Interviewer: The target is an acyl-CoA thioesterase from an unclassified Sediminibacterium, possibly just one domain of it: MNRIKINLPEHFSFSTHLQIRVTDLNYGGHVGNDTVLSLLQEARQQFLQSRGYAELQVESYGLIMADAMVEYKKEMNHLDQIKIEIVATDFDKMGFDLYYKVTIQKNGEEILAVRAKTGMMLFDYQIGKKVSMTDKIIAVLH

The starting design is a 77-residue minibinder: SSVIIRLPDMSPEEMKAELRRLFEQLARASPEERLAILQQIINVAAHLADETDDPEEREDLKEFLRAAPRAALRLRQ

Predicted structure:
Amino acid sequence: MNRIKINLPEHFSFSTHLQIRVTDLNYGGHVGNDTVLSLLQEARQQFLQSRGYAELQVESYGLIMADAMVEYKKEMNHLDQIKIEIVATDFDKMGFDLYYKVTIQKNGEEILAVRAKTGMMLFDYQIGKKVSMTDKIIAVLH
Amino acid sequence: SSVIIRLPDMSPEEMKAELRRLFEQLARASPEERLAILQQIINVAAHLADETDDPEEREDLKEFLRAAPRAALRLRQ
Repeated sequence: MNRIKINLPEHFSFSTHLQIRVTDLNYGGHVGNDTVLSLLQEARQQFLQSRGYAELQVESYGLIMADAMVEYKKEMNHLDQIKIEIVATDFDKMGFDLYYKVTIQKNGEEILAVRAKTGMMLFDYQIGKKVSMTDKIIAVLH
Repeated sequence: SSVIIRLPDMSPEEMKAELRRLFEQLARASPEERLAILQQIINVAAHLADETDDPEEREDLKEFLRAAPRAALRLRQ
């Protein structure tokens, strides 16, 4: 069986706290895989905002997600308080990776719930093409 | 358990089905959900524009993608 394991970086440059709401639950009454991706998207928006960007507004460009890897360690439930930590790393000519560490905050403890990585690419919406990263964008996202 | 999602591995037909689903979801979305769903639509549309063999579809998608950041910025309506 080929299972992925995501090796998280030791340091994260951003964190945010969220509470699992009833609207985060699938029809089965728990946080499903689709909802995890939506939580990562919310955290990604907050990370970009902390750097003066938005997903669709990175200088004159925007970002698209080429791939996502998600490792589910523990189910998240209604009213869970979670922390999502993010770092941008592995920059290359066309993009970079975002790493995500999702922990449940419970009884003074942190319980690992999700490890994730999204491959991000820079996209020029005016010409409809992926474009090369710039030194400015790399420096801001570090 | 683990999941790998690679948009380049989806067929154009799978991407179109996903776009249909996302537009339906957008129609039902609350104001605070609309931006996130539109961003997902834009993401799939960008990949489909790159993958489709239909020139008319490609040009329609590029036209959508040129307008999409402005639409996202106006989502307070």

How does it sit?

Designer: Its opening strand and the loop after it pair, backbone to backbone, with the target strand running from Ala66 to Tyr72. Helices 2 and 3 cover a largely hydrophobic patch formed by the target's Leu56, Ile64, Phe123 and Tyr125. All structures and binding effects here are computed, not measured.

Interviewer: What happens with P8I and A46R together?

Designer: Loop residue Pro8 grazes the target's Ala66, while Ala46 in helix 2 rests against its Ile64 and Phe123. Predicted affinity falls sharply, and no reliable pose emerges. Arginine may be too bulky and charged for that hydrophobic spot, though either edit could be responsible.

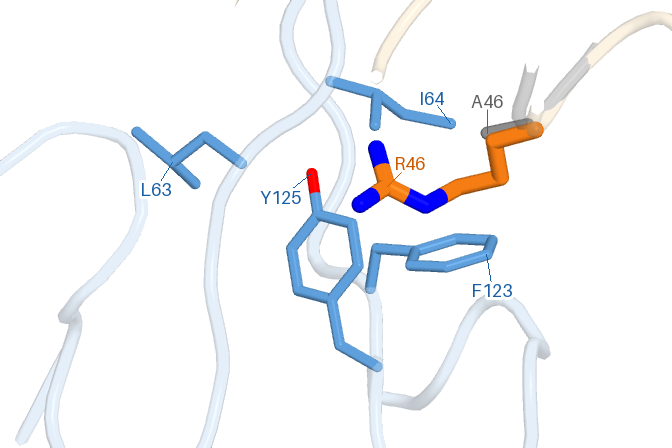
A46R overlaid on the starting pose near Ile64 and Phe123, with the old side chain gray, the new one orange and target residues blue. Each close-up shows one of several predicted models, with close polar atoms joined by dashes; some don't hold up in repeat predictions, and the text doesn't count them.

Interviewer: And V3I?

Designer: Val3, in the strand, pairs with the target's Val70 and leans on its Tyr72. Predicted affinity holds about level. Isoleucine keeps both contacts, probably because it is similarly branched and suited to strands. The starting design remains the current lead.

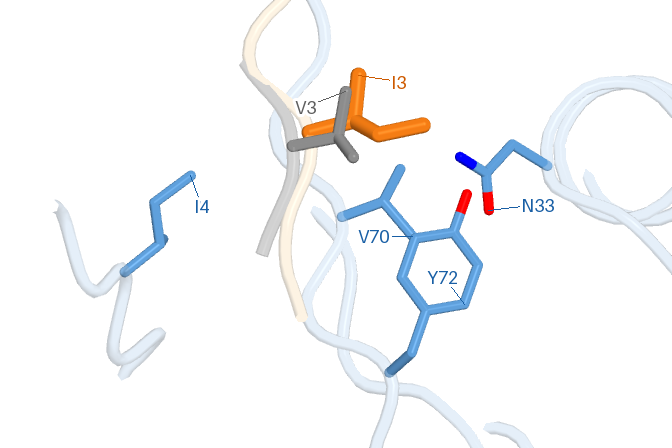
V3I beside the target's Val70 and Tyr72.

Interviewer: What does I42K do?

Designer: Ile42 in helix 2 nestles against the target's Leu56 and Tyr125. The variant is a much poorer predicted binder, with no dependable placement. Burying a charge between those side chains is probably costly.

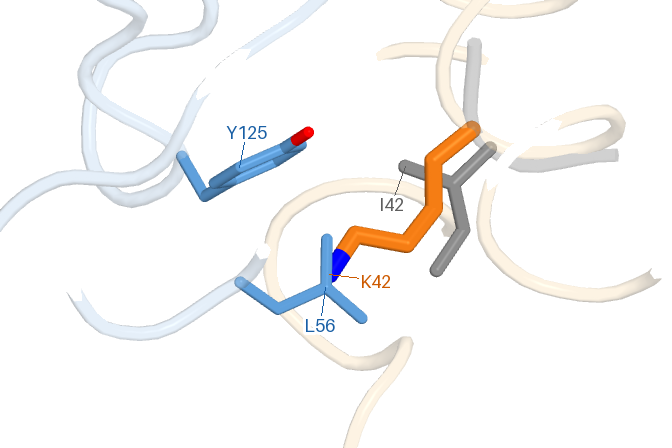
I42K overlaid on the starting pose near the target's Leu56 and Tyr125.

Interviewer: How about S1T with P69E?

Designer: Ser1 makes a backbone hydrogen bond to the target's Tyr72, and Pro69 in helix 3 lies against its Tyr125. The pair is predicted to bind far worse, and its position is uncertain. Trading a nonpolar ring for a charge is the likelier cause, but neither edit is isolated.

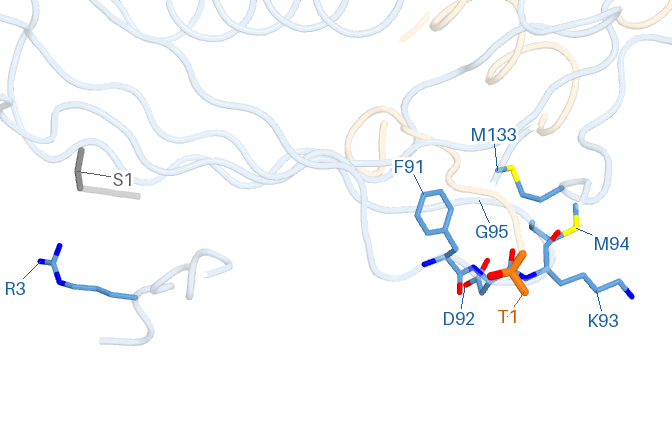
S1T overlaid on the starting pose, with the target's Asp92, Lys93 and Met94.

Interviewer: What about A46G and L65I?

Designer: Ala46 touches the target's Ile64 and Phe123; Leu65 in helix 3 meets its Phe123 and Tyr125. By the model, this variant is much less likely to bind, and it has no settled pose. Glycine removes a methyl group and can loosen a helix, while isoleucine branches closer to the backbone. Either could spoil the fit.

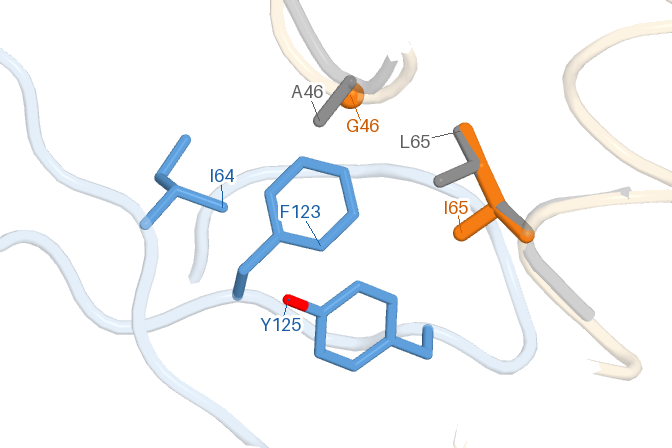
L65I and A46G near the target's Ile64, Phe123 and Tyr125.

Interviewer: Suppose V3L comes with L65D?

Designer: Val3 sits by the target's Tyr72, and Leu65 against its Phe123 and Tyr125. Predicted affinity falls steeply, leaving no trustworthy pose. Aspartate is a poor partner for aromatic rings, although the strand edit may contribute.

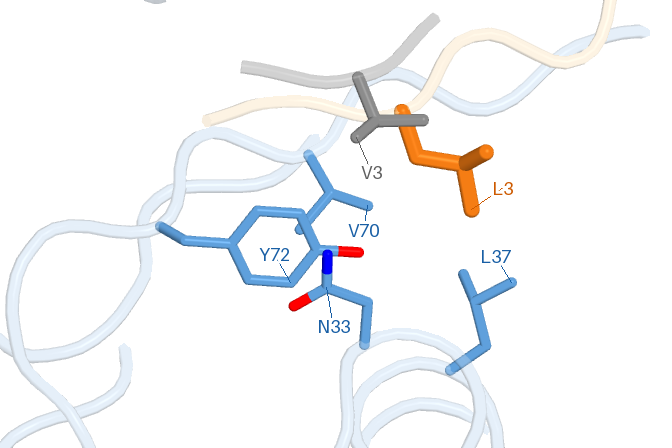
V3L among the target's Asn33, Leu37, Val70 and Tyr72.

Interviewer: And S2N with N43K?

Designer: The binder's Ser2 touches the target's Ile4 and hydrogen-bonds to its backbone. Asn43 in helix 2 fits against the target's Ile64 and Met65, bonding to the latter's backbone. This is a far poorer predicted binder, without a convincing pose. Lysine may be too long for that site, but the edits cannot be separated.

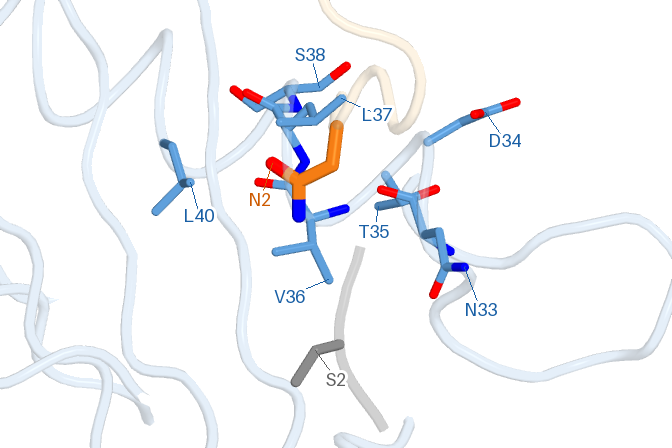
S2N overlaid on the starting pose, with the target's Asn33, Asp34 and Leu37.

Interviewer: How do I5S and P69T fare?

Designer: Ile5 pairs through its backbone with the target's Ala68, and Pro69 contacts its Tyr125. The variant is predicted to bind much worse and cannot be placed reliably. Both positions become more polar, which could weaken the strand, the contact with Tyr125, or both.

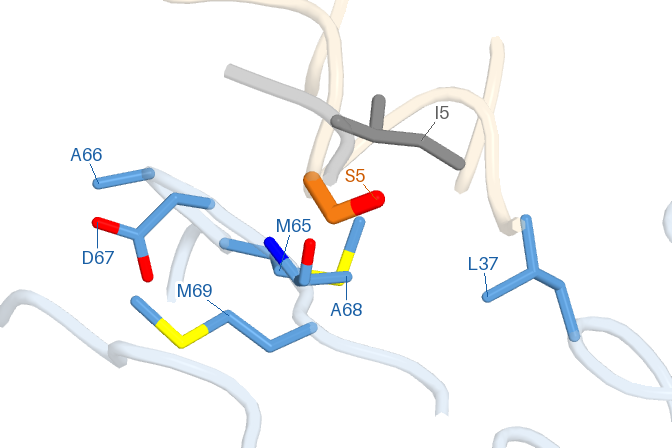
I5S overlaid on the starting pose near the target's Leu37 and Ala68.

Interviewer: What about N43Q by itself?

Designer: Asn43 is the residue bonded to the backbone of the target's Met65. Predicted affinity falls a long way, and no clear pose remains. Glutamine offers the same amide one carbon farther out, so reach probably matters here.

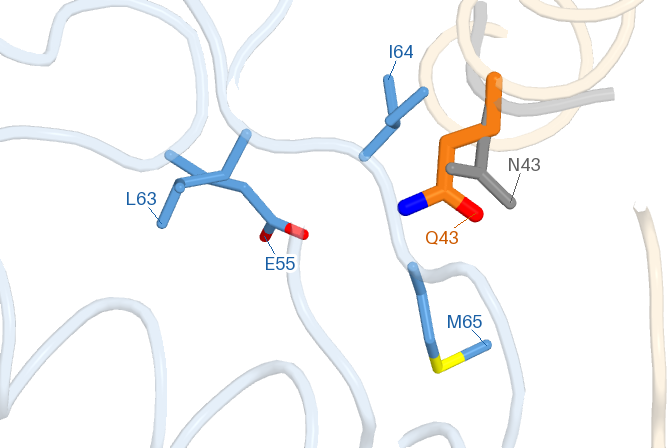
N43Q near the target's Ile64 and Met65.

Interviewer: And Q39E with P69E?

Designer: Gln39 in helix 2 hydrogen-bonds to the target's Gln41, while Pro69 meets its Tyr125. The model makes binding far less likely, with no reliable arrangement. Two new negative charges border the hydrophobic patch, and either might be unwelcome.

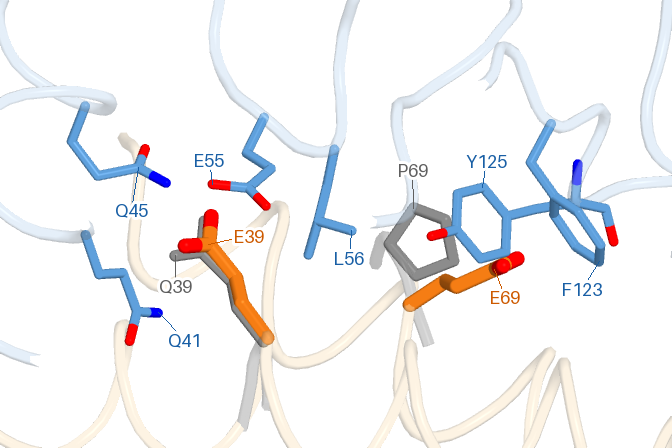
Q39E and P69E overlaid on the starting pose near the target's Gln41, Leu56 and Tyr125.

Interviewer: What does I5E do alone?

Designer: Ile5 supplies the backbone bond to the target's Ala68. The variant is predicted to bind far worse, and its pose is unresolved. Glutamate could make the same bond, so the side chain seems to matter, perhaps by favoring a strand and staying nonpolar.

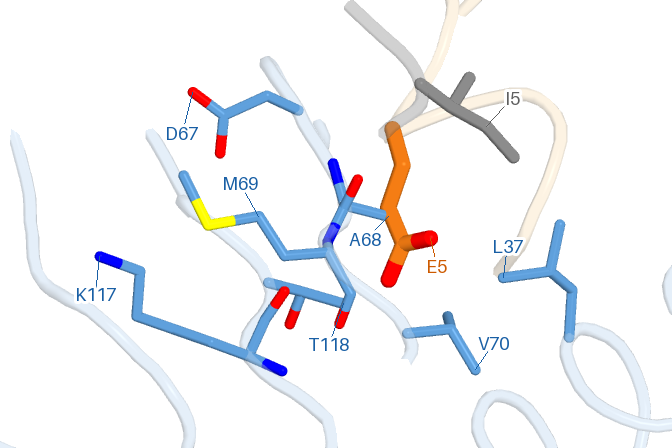
I5E overlaid on the starting pose near the target's Leu37, Ala68 and Val70.

Interviewer: How about E33Q and E59A?

Designer: Neither the binder's Glu33, in helix 2, nor its Glu59, in helix 3, touches the target steadily. Predicted affinity rises, and this becomes the current lead. The replacements make no steady contact either, and the binder's Lys62 now approaches the like-charged target Lys129. Contacts don't explain the gain; removing two negative charges may help indirectly.

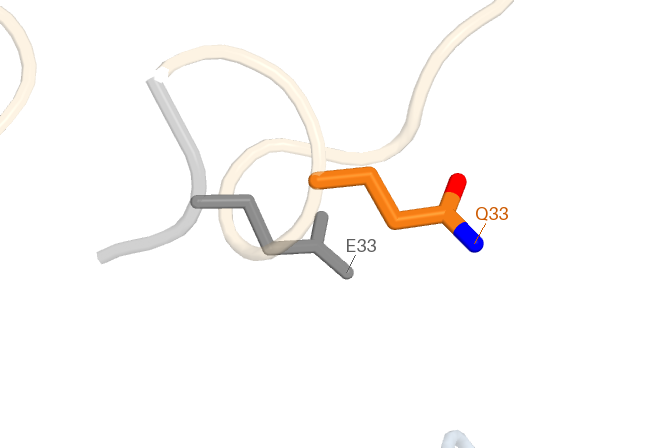
E33Q, with no target residue close enough to draw.

Interviewer: What does R76M do on that background?

Designer: Arg76, near the end of helix 3, only brushes the target's Gln45 and Gln49. The variant is a better predicted binder and takes over as the current lead. Methionine settles against the target's Ala54, and the two lysines are no longer close. A flexible nonpolar chain plausibly suits this edge of the patch.

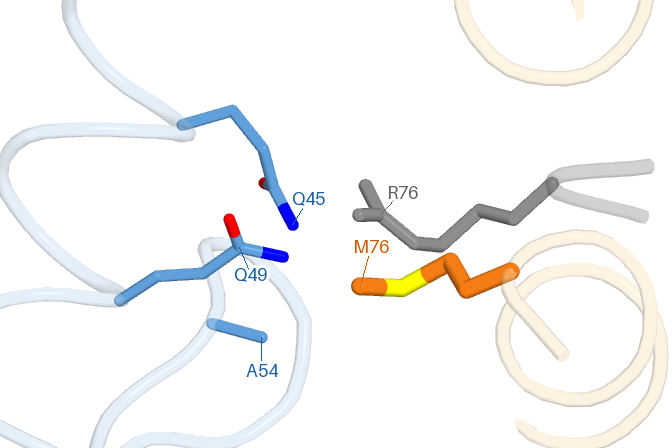
R76M near the target's Gln45, Gln49 and Ala54.

Interviewer: And V3I combined with A49I?

Designer: Val3 contacts the target's Val70 and Tyr72; Ala49 in helix 2 has no steady partner. The pair is predicted to bind better, so both edits join the current lead. Ile3 additionally reaches the target's Asn33, Ile49 skims its Phe123 and Gly128, and the binder's Lys62 shifts from Gly128 to Ile127. V3I alone was neutral earlier, which hints at A49I without isolating it.

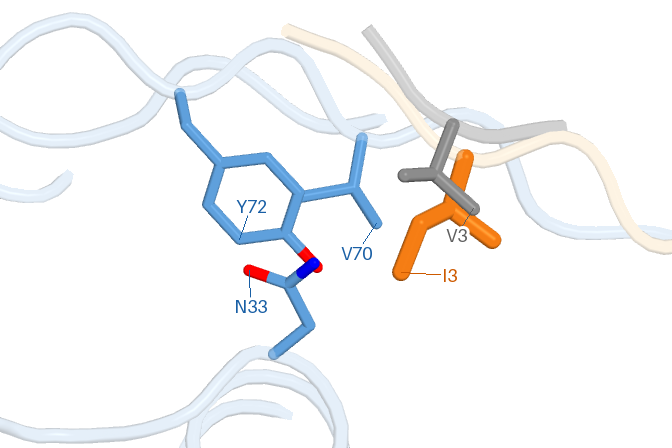
V3I beside the target's Asn33, Val70 and Tyr72.

Interviewer: What about S1G?

Designer: Ser1 pairs with the target's Tyr72. Predicted affinity is essentially unchanged, and the current lead stays. Glycine keeps the backbone bond, which needs no side chain.

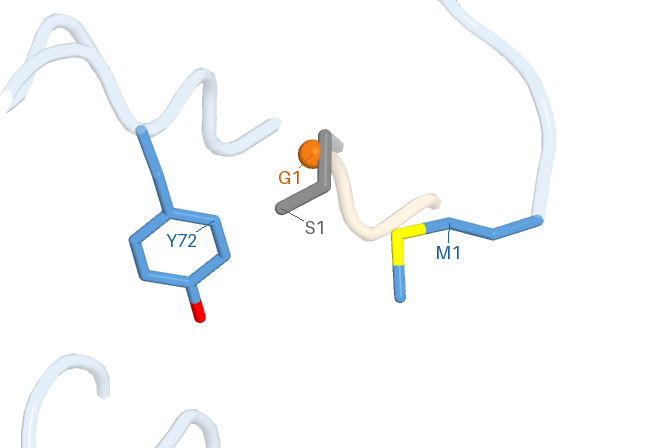
S1G near the target's Met1 and Tyr72.

Interviewer: And I4V?

Designer: The binder's Ile4, in the strand, touches the target's own Ile4. The variant is predicted to bind about as well and is not carried forward. Valine keeps that contact and adds the target's Met69, while the binder's Pro69 loses Leu56. Either branched side chain seems adequate.

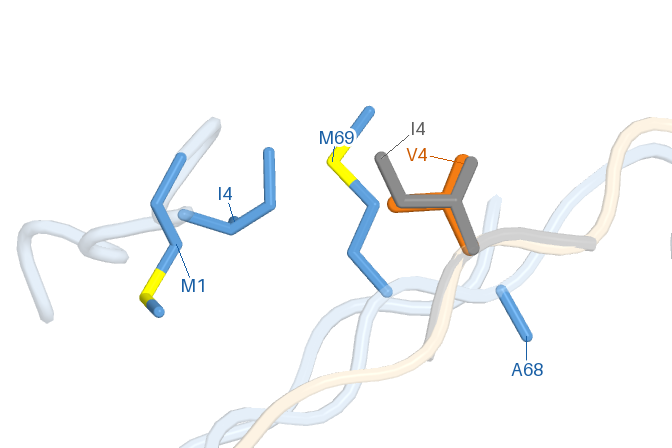
I4V near the target's Ile4 and Met69.

Interviewer: How do P8D and A36S fare?

Designer: In the current lead, Pro8 rests on the target's Ala66, and the backbone of Ala36 in helix 2 bonds to its Gln41. Binding is about equally likely by the model, so neither edit is kept. Asp8 only grazes Ala66, and Ser36 bonds to Gln41 while the binder's Gln40 stops doing so. These small changes may offset each other.

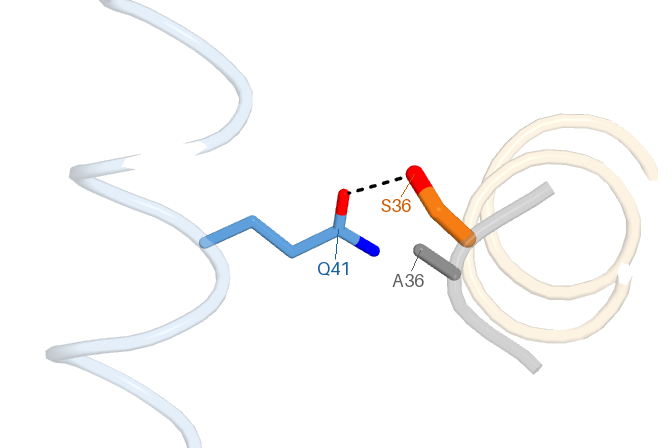
A36S beside the target's Gln41.

Interviewer: What about I4V with N43S?

Designer: The binder's Ile4 meets the target's Ile4, and Asn43 lies against its Ile64 and Met65. Predicted affinity falls, so the current lead stands. Val4 keeps its contact. Ser43 still bonds to Met65 but loses Ile64, and helix 2 gives up two hydrogen bonds to Gln41 and Ile42's contact with Leu56, despite some new packing elsewhere. Since I4V alone was neutral, serine is probably too short to fill the site.

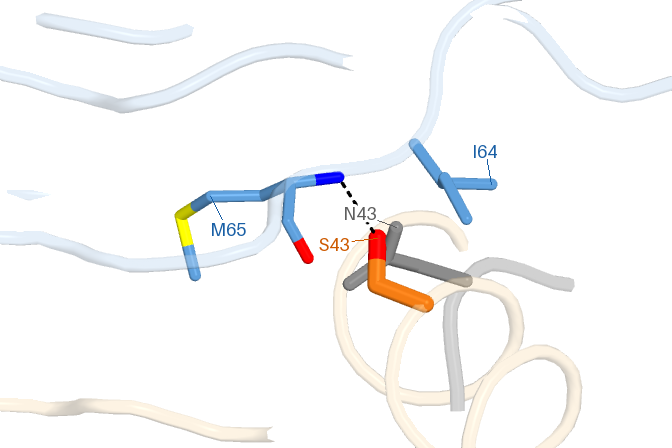
N43S near the target's Ile64 and Met65.

Interviewer: Which design comes out best?

Designer: The one carrying V3I, E33Q, A49I, E59A and R76M. It is a far better predicted binder than the start, with a confidently modelled interface.

Its sequence is: SSIIIRLPDMSPEEMKAELRRLFEQLARASPEQRLAILQQIINVAAHLIDETDDPEERADLKEFLRAAPRAALRLMQ

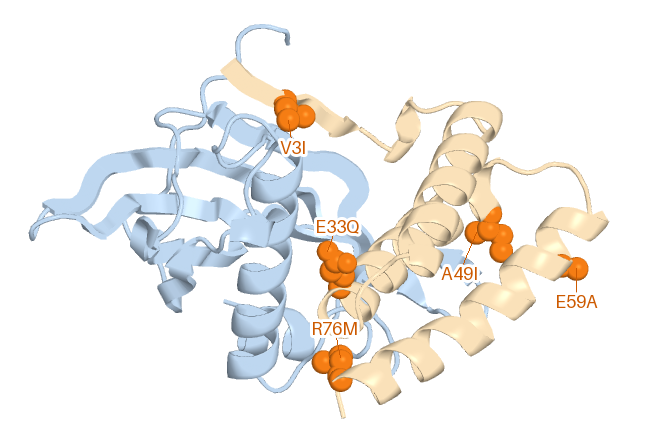
The final complex, with the target pale blue, the binder pale orange and side chains that differ from the start as orange spheres.

Interviewer: So what does this target want from a binder?

Designer: The predictions favor a strand paired along the target's Ala66 to Tyr72, with valine or isoleucine at binder positions 3 and 4 and isoleucine at 5. They favor nonpolar residues over the target's Leu56, Ile64, Phe123 and Tyr125: the binder's Ile42, Ala46, Leu65 and Pro69, although only Ile42 is tested alone. Asparagine looks the right size at binder position 43, and methionine suits 76.

Around that core, the best design keeps hydrogen bonds to the target's Gln41 and salt bridges from binder Arg6, Glu32 and Asp50 to target Asp67, Arg21 and Lys130, respectively. The predictions argue against charge on the hydrophobic patch or at position 5, and against lengthening or shortening Asn43. The gains they show come mainly from the margins, with the core left intact.